Replacements in a nanobody against an EF-hand domain-containing protein

Target, an EF-hand domain-containing protein: MSSVNRKLIQALAETISKQVKHFNKTEVECLIRGFNYLVEQNISKNTAGGLDRGRFRSILHDMFGMTDYMIMDGVFRTFDKDNDGSVSVKEWIEGLSVFLRGTLEEKIKCKLSTLLPDSYT

Starting nanobody: QVQLQESGGGLVQPGGSLRLSCAASGRISSNSFMSWFRQAPGKEREFVATASLGDGSTFYADSVQGRFTVSRDNAKNTVYLQMNSLKPEDTAVYYCAILSDRYVTEEGAYWGQGTQVTVSS

Predicted complex (target, then binder):
Amino acid sequence: MSSVNRKLIQALAETISKQVKHFNKTEVECLIRGFNYLVEQNISKNTAGGLDRGRFRSILHDMFGMTDYMIMDGVFRTFDKDNDGSVSVKEWIEGLSVFLRGTLEEKIKCKLSTLLPDSYT
Amino acid sequence: QVQLQESGGGLVQPGGSLRLSCAASGRISSNSFMSWFRQAPGKEREFVATASLGDGSTFYADSVQGRFTVSRDNAKNTVYLQMNSLKPEDTAVYYCAILSDRYVTEEGAYWGQGTQVTVSS
């Protein structure tokens, strides 16, 4: 990872961690790196980045065991606040903060930033 | 399609002040961050400051904290960098960037062409 990329992530994590309740700066850095990884698995030509509905469904299926497309699309709409069909890094972290505050443990937060789809059921 | 144009660079004596401007054209997400980077000859590009376009939160590199202030004018899609108490070590080409909120890397950001700041007696 380039020194510029590291500084970008650190700066963004500093600002986002002030805005979200359940993650500190270090955890937000991990989540940003995880977000980039998830985006990289979905990058094709003409892709502007972000997590589209199809990739988001795959994450919910692989990580949380969801199988109902209508429920998964409902969760996607909760994350995709500007309704542009793509979840941004801030939307991702904010959505996780809401969804995880009552249901997940501290060590799971960092694992979301390093997801490998073939590693989960 | 976002284009960035920096202005306001120049020659100034140590202890002096400059105000840089970064005008953006095109569509910019309210989730975006505008950042300043600088590059001195023979050195890597380094982070200077960032401002969230959403809530206006800011973050500064340690080397400029207390001397530089970032501000914004959302009506003009313009971010400013007020540089006070300038030192010869601040001599660099200053770049404006809009960070992609969809893929947080140097390659995913939009960059201006830069403006020269020279601090010398």

The site combines a helical face (target Val4, Leu8, Ala11, Leu12) with loops carrying target Gly49, Gly50, Asp82 and Asp84. The binder's CDR1, CDR2 and framework cover the face, while CDR3 also reaches the loops and the helix bearing target Asn36 and Glu40.

All structures and outcomes here are computed, and none is measured. Numbering is sequential along each chain, and residues belong to the binder unless marked as the target's. Each mutant is made from and compared with the template, the best design so far.

1. Serine 57 to leucine is paired with arginine 102 to glutamine. Ser57 (CDR2) hydrogen-bonds to target Gln19, and Arg102 (CDR3) forms salt bridges with target Asp82 and Asp84. With both replacements in place, predicted binding falls sharply. No reliable pose emerges, though neutral glutamine would forfeit those bridges.

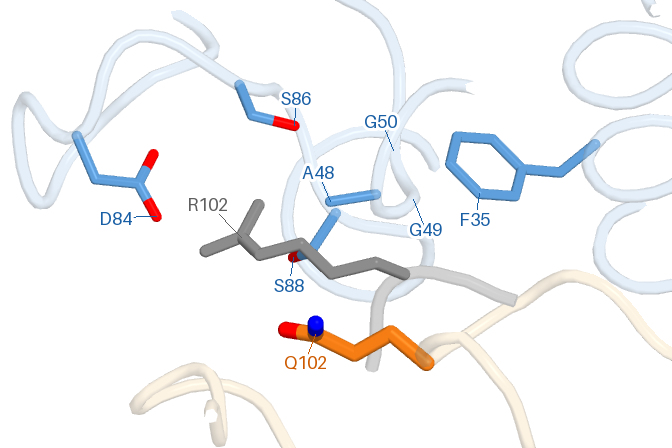
Arginine 102 (gray, old) to glutamine (orange, new), with target Gly50, Asp84 and Ser86 (blue). Each close-up shows one of several predicted models, with close polar atoms joined by dashes; the text goes by what most predictions agree on, which may be fewer bonds.

2. Serine 57 to isoleucine accompanies valine 104 to lysine. Ser57 bonds to target Gln19, while Val104 (CDR3) rests against target Leu12, Ile32 and Val89. If these replacements were made, binding would probably be severely compromised. The modelled pose is uncertain; a charge in that hydrophobic patch is a plausible cause.

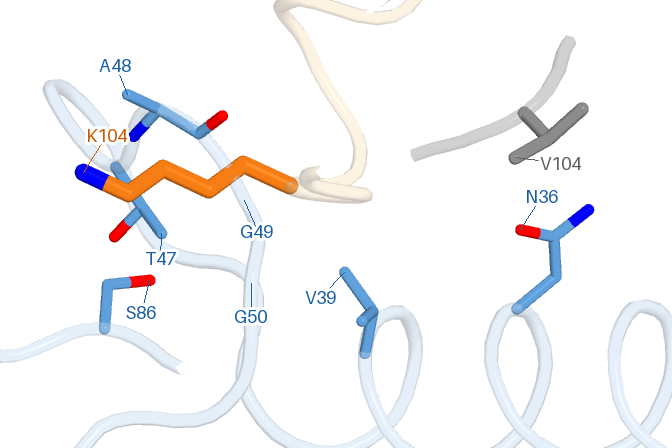
Valine 104 to lysine, overlaid on the template's pose, with target Asn36 and Val39.

3. Asparagine 31 to serine joins aspartate 101 to asparagine. Asn31 (CDR1) grazes target Asp82 and Ser88; Asp101 (CDR3) contacts target Ser88 and pairs backbones with target Val89. The prediction is greatly reduced binding. No dependable pose is available to explain why such mild replacements cost so much.

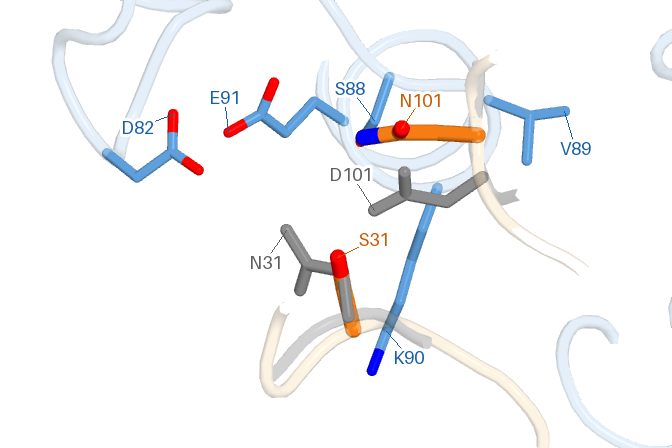
Asparagine 31 to serine and aspartate 101 to asparagine, overlaid on the template's pose, with target Asp82, Ser88 and Val89.

4. Aspartate 101 to proline and arginine 102 to lysine alter the neighbors facing target Ser88, Asp82 and Asp84. All told, this mutant is predicted to bind about as well as the template, which is retained. Pro101 keeps the backbone bond to target Val89, and Lys102 bridges to target Asp84 but not Asp82. The surviving contacts apparently suffice.

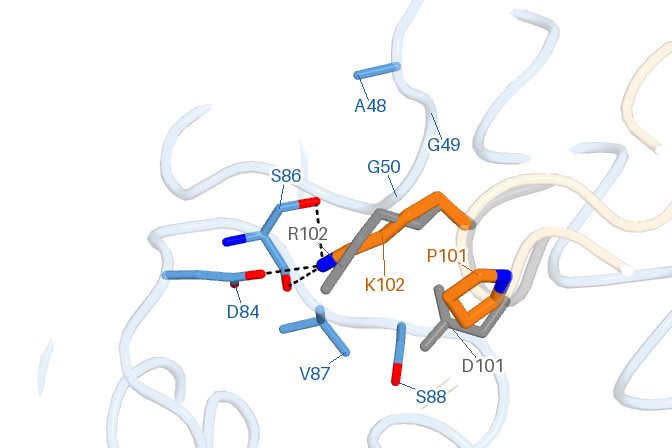
Aspartate 101 to proline and arginine 102 to lysine, with target Asp84, Ser86 and Ser88.

5. Tyrosine 103 to arginine comes with glutamate 106 to aspartate, both in CDR3. Tyr103 lies along target Asn36, Val39 and Glu40, and Glu106 against target Val4. Against the template, the pair is expected to lose on binding. Arg103 bridges to target Glu40 without the ring's packing, and Asp106 leaves target Val4 and bonds to target Ser2. Lost packing may contribute, as may repulsion between Glu107 and target Glu40, now close together.

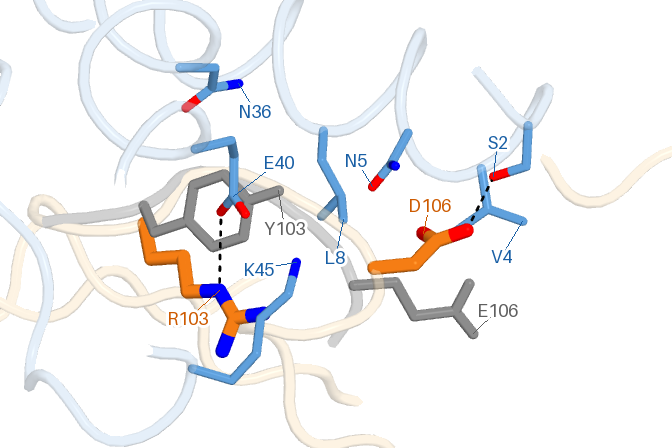
Tyrosine 103 to arginine and glutamate 106 to aspartate, with target Ser2, Val4 and Glu40.

6. Arginine 102 to aspartate and glutamate 106 to leucine change the partners of the target's acidic loop and target Val4, respectively. The model suggests that they leave affinity far lower than before. No pose is trustworthy, but repulsion between Asp102 and that loop is likely.

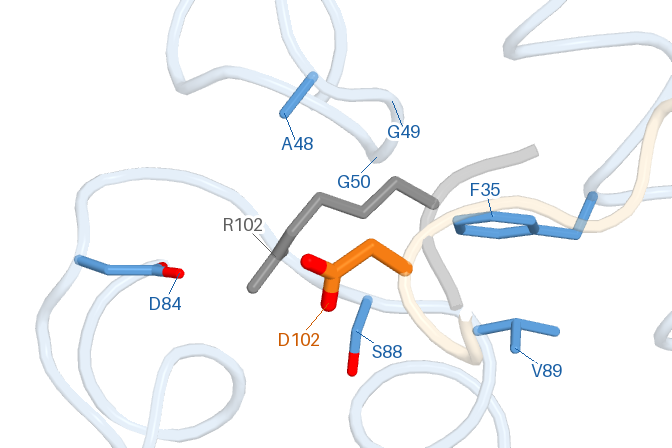
Arginine 102 to aspartate, with target Gly50, Asp84 and Ser88.

7. Threonine 58 to valine accompanies arginine 102 to threonine. Thr58 (CDR2) brushes target Thr15 and Lys18, while Arg102 holds the acidic loop. With these in place, predicted binding falls. Val58 makes no lasting contact. Thr102 stays on target Gly49 and Gly50 and bonds to the backbone of target Ala48, but seems too short to reach the aspartates.

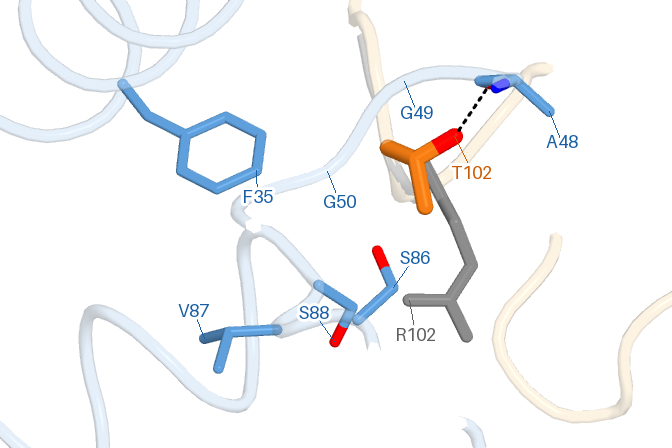
Arginine 102 to threonine, with target Ala48, Gly49 and Gly50.

8. Phenylalanine 33 to aspartate joins arginine 102 to asparagine. Phe33 (CDR1) covers target Leu12 and Thr15, and Arg102 engages both loops. If both were made, binding would probably be compromised. In the model, Asp33 bonds to target Thr15 but leaves target Leu12, and Asn102 holds only the glycine loop. Either lost hydrophobic cover or lost salt bridges could be responsible.

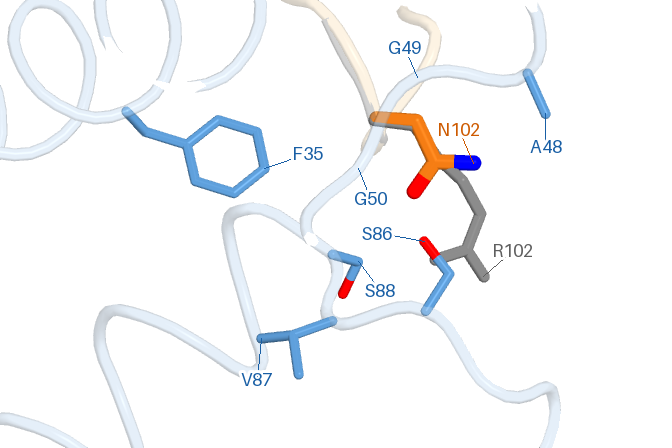
Arginine 102 to asparagine, with target Gly49, Gly50 and Ser86.

9. Arginine 102 to lysine is paired with valine 104 to proline. Arg102 meets the acidic loop, and Val104 touches target Leu12, Ile32 and Val89. The prediction is enhanced binding, and this mutant becomes the template. Lys102 bridges to target Asp84, while Pro104 trades target Ile32 for packing against target Phe35 and Asn36. Proline may fit better and stiffen CDR3, although its effect is not isolated.

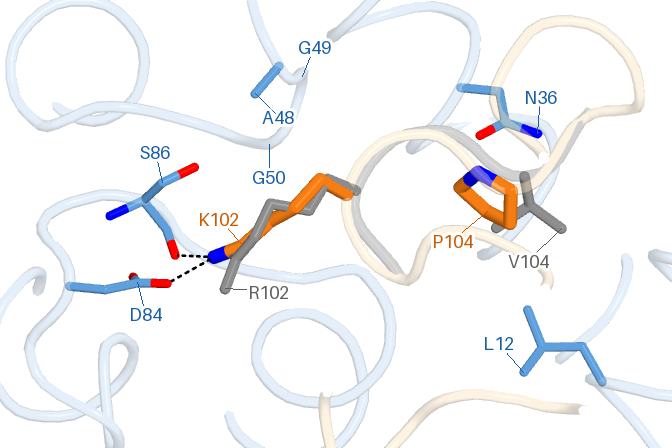
Arginine 102 to lysine and valine 104 to proline, with target Leu12, Asn36 and Asp84.

10. Serine 57 to arginine comes with lysine 102 to leucine. Ser57 now only skims target Thr15 and Lys18, and Lys102 pairs with target Asp84. All told, this mutant is predicted to bind more weakly. Arg57 brings positive charge near target Lys18, Leu102 loses the salt bridge, and Pro104 loses its backbone bond to target Asn36. Each could contribute.

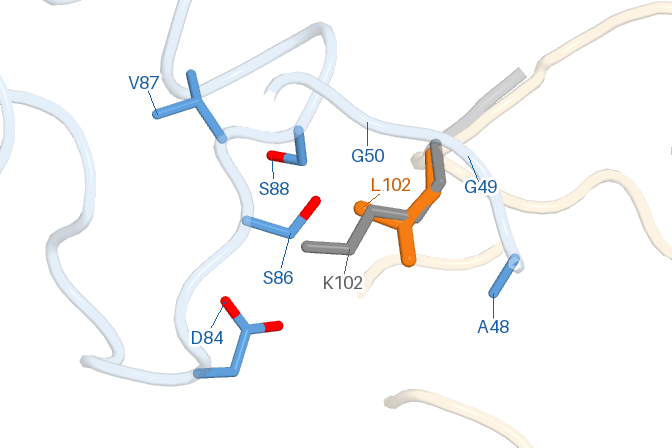
Lysine 102 to leucine, with target Gly50, Asp84 and Ser88.

11. Asparagine 31 to arginine joins lysine 102 to tyrosine. Asn31 now bonds to target Lys90, and Lys102 to target Asp84. Against the template, the pair is expected to tie on binding, and it is not adopted. Arg31 bridges to target Asp82, and Tyr102 hydrogen-bonds to target Asp84, perhaps offsetting the lost lysine bridge.

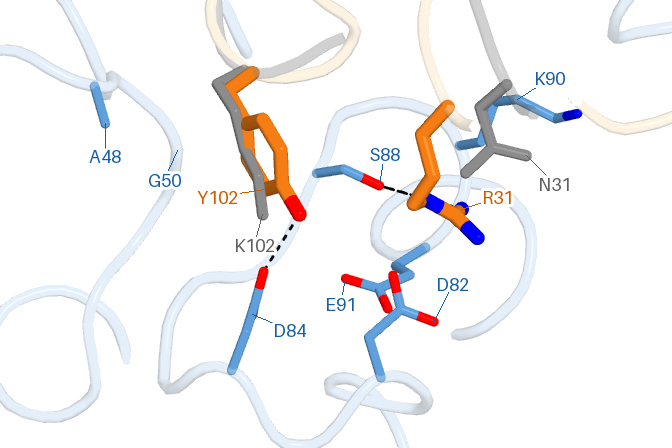
Asparagine 31 to arginine and lysine 102 to tyrosine, with target Asp82, Asp84 and Lys90.

12. Asparagine 31 to arginine accompanies glutamate 106 to valine. Asn31 contacts target Lys90; Glu106 contacts target Ser2, Val4 and Asn5. The model suggests that these leave affinity higher than before, and both enter the template. Arg31 bridges to target Asp82 and Glu91, while Val106 sits against target Val4 and Asn5, keeping the backbone bond to the latter. Charge pairing and nonpolar packing may both help.

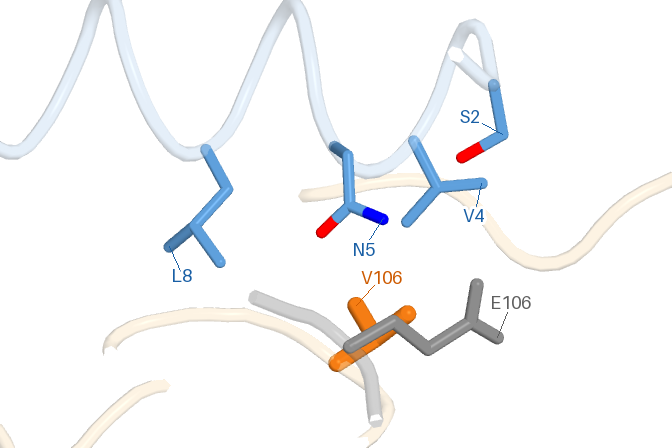
Glutamate 106 to valine, with target Val4 and Asn5.

13. Serine 52 to threonine is paired with threonine 105 to isoleucine. Ser52 (CDR2) has no stable partner, and Thr105 (CDR3) lightly touches target Asn5, Leu8 and Asn36. With both in place, predicted binding falls steeply. Thr52 grazes target Thr15 and Ile105 leans on target Asn36, while contacts elsewhere with target Ser3, Ile16 and Gln19 lapse. These shifts do not explain so large a loss.

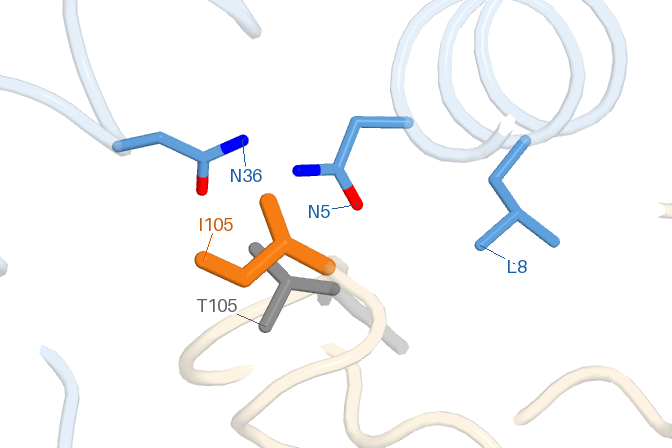
Threonine 105 to isoleucine, with target Asn5, Leu8 and Asn36.

14. Serine 52 to aspartate joins tyrosine 103 to arginine. Ser52 is unengaged, and Tyr103 lies along target Asn36, Val39 and Glu40. If both were made, binding would be expected to improve, so they enter the template. Asp52 bonds to target Gln19 and bridges to target Lys90; Arg103 bridges to target Glu40 and touches target Ile43. Since Arg103 also appears in mutant 5, its value may depend on the accompanying residues.

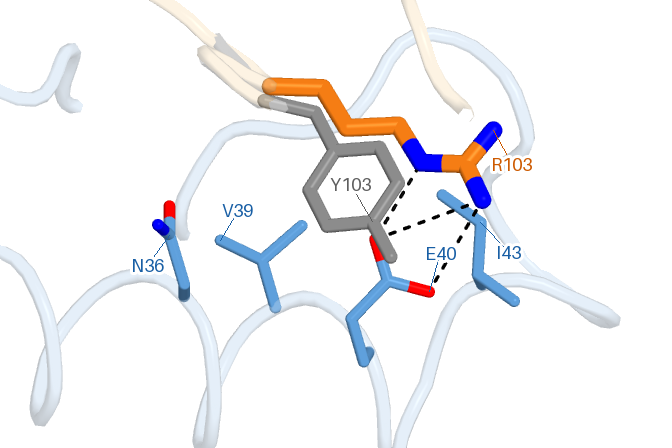
Tyrosine 103 to arginine, with target Glu40 and Ile43.

15. Serine 57 to aspartate comes with arginine 103 to glycine. Ser57 brushes target Thr15 and Gln19, and Arg103 engages target Glu40 and Ile43. The prediction is much reduced binding. Asp57 bonds to target Gln19, but Gly103 makes little contact and Pro104 leaves target Phe35. Removing the side chain probably costs both an anchor and loop rigidity.

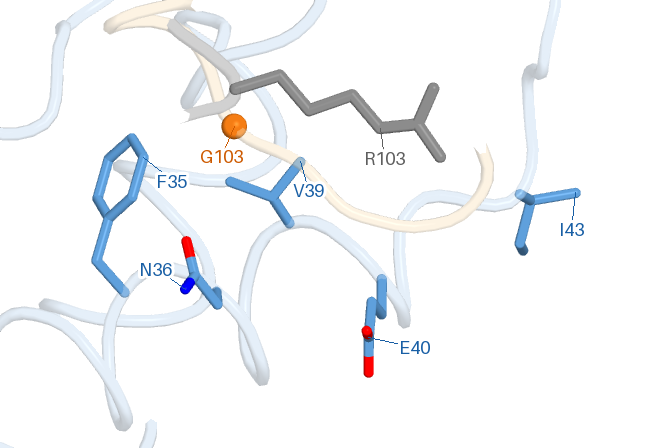
Arginine 103 to glycine, with target Phe35, Glu40 and Ile43.

16. Threonine 58 to alanine accompanies aspartate 101 to leucine. Thr58 skims target Thr15 and Lys18, and Asp101 now hydrogen-bonds to target Ser88. All told, this mutant is predicted to bind more weakly. Ala58 has no stable contact, and Leu101 shifts onto target Val89 and Lys90 as Phe33 loses target Ile16 and Lys90. That disturbance may matter more than leaving target Ser88, which mutant 4 tolerates.

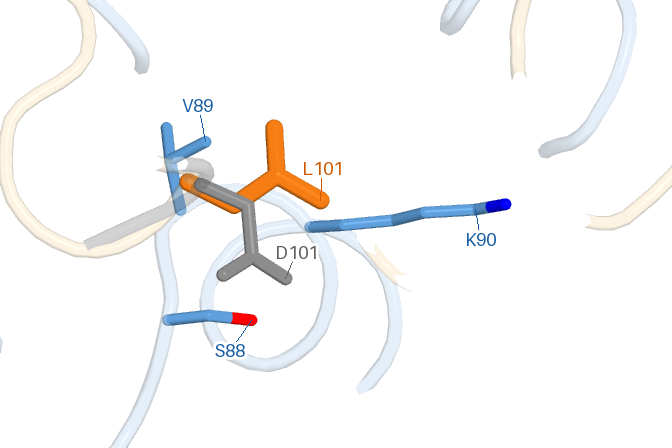
Aspartate 101 to leucine, with target Ser88, Val89 and Lys90.

The best design is mutant 14, predicted to bind far better than the start. It carries Arg31, Asp52, Lys102, Arg103, Pro104 and Val106.

Final sequence: QVQLQESGGGLVQPGGSLRLSCAASGRISSRSFMSWFRQAPGKEREFVATADLGDGSTFYADSVQGRFTVSRDNAKNTVYLQMNSLKPEDTAVYYCAILSDKRPTVEGAYWGQGTQVTVSS

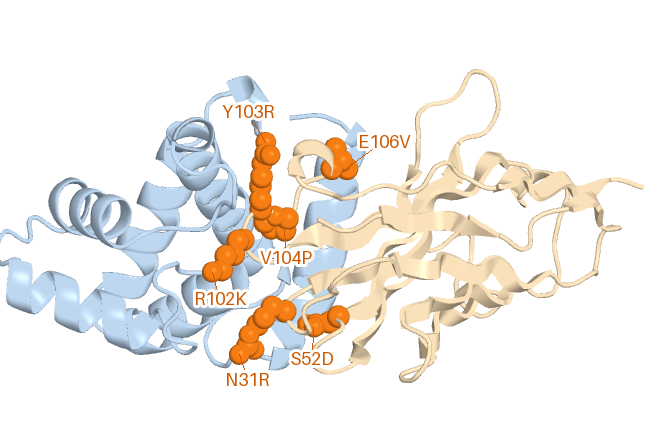
The final complex, with the target pale blue, the binder pale orange and replaced side chains as orange spheres.

The predictions favor a hydrophobic center bordered by matched charges, although paired replacements leave individual contributions uncertain. Phe33, Phe37, Phe47, Phe59 and Leu99 cover the helical face, with compact nonpolar residues at 104 and 106 against target Phe35 and Val4. Backbone bonds from 101, 102 and 106 fasten CDR3.

Position 102 does best with a side chain that bonds to target Asp84, such as lysine, arginine or, alongside Arg31, tyrosine. Arginines at 31 and 103 complement target Asp82 and Glu40, and aspartate at 52 complements target Lys90. The predictions argue against short, acidic or purely aliphatic residues at 102, glycine at 103, leucine at 101, charge at 33 or 104, and positive charge beside target Lys18.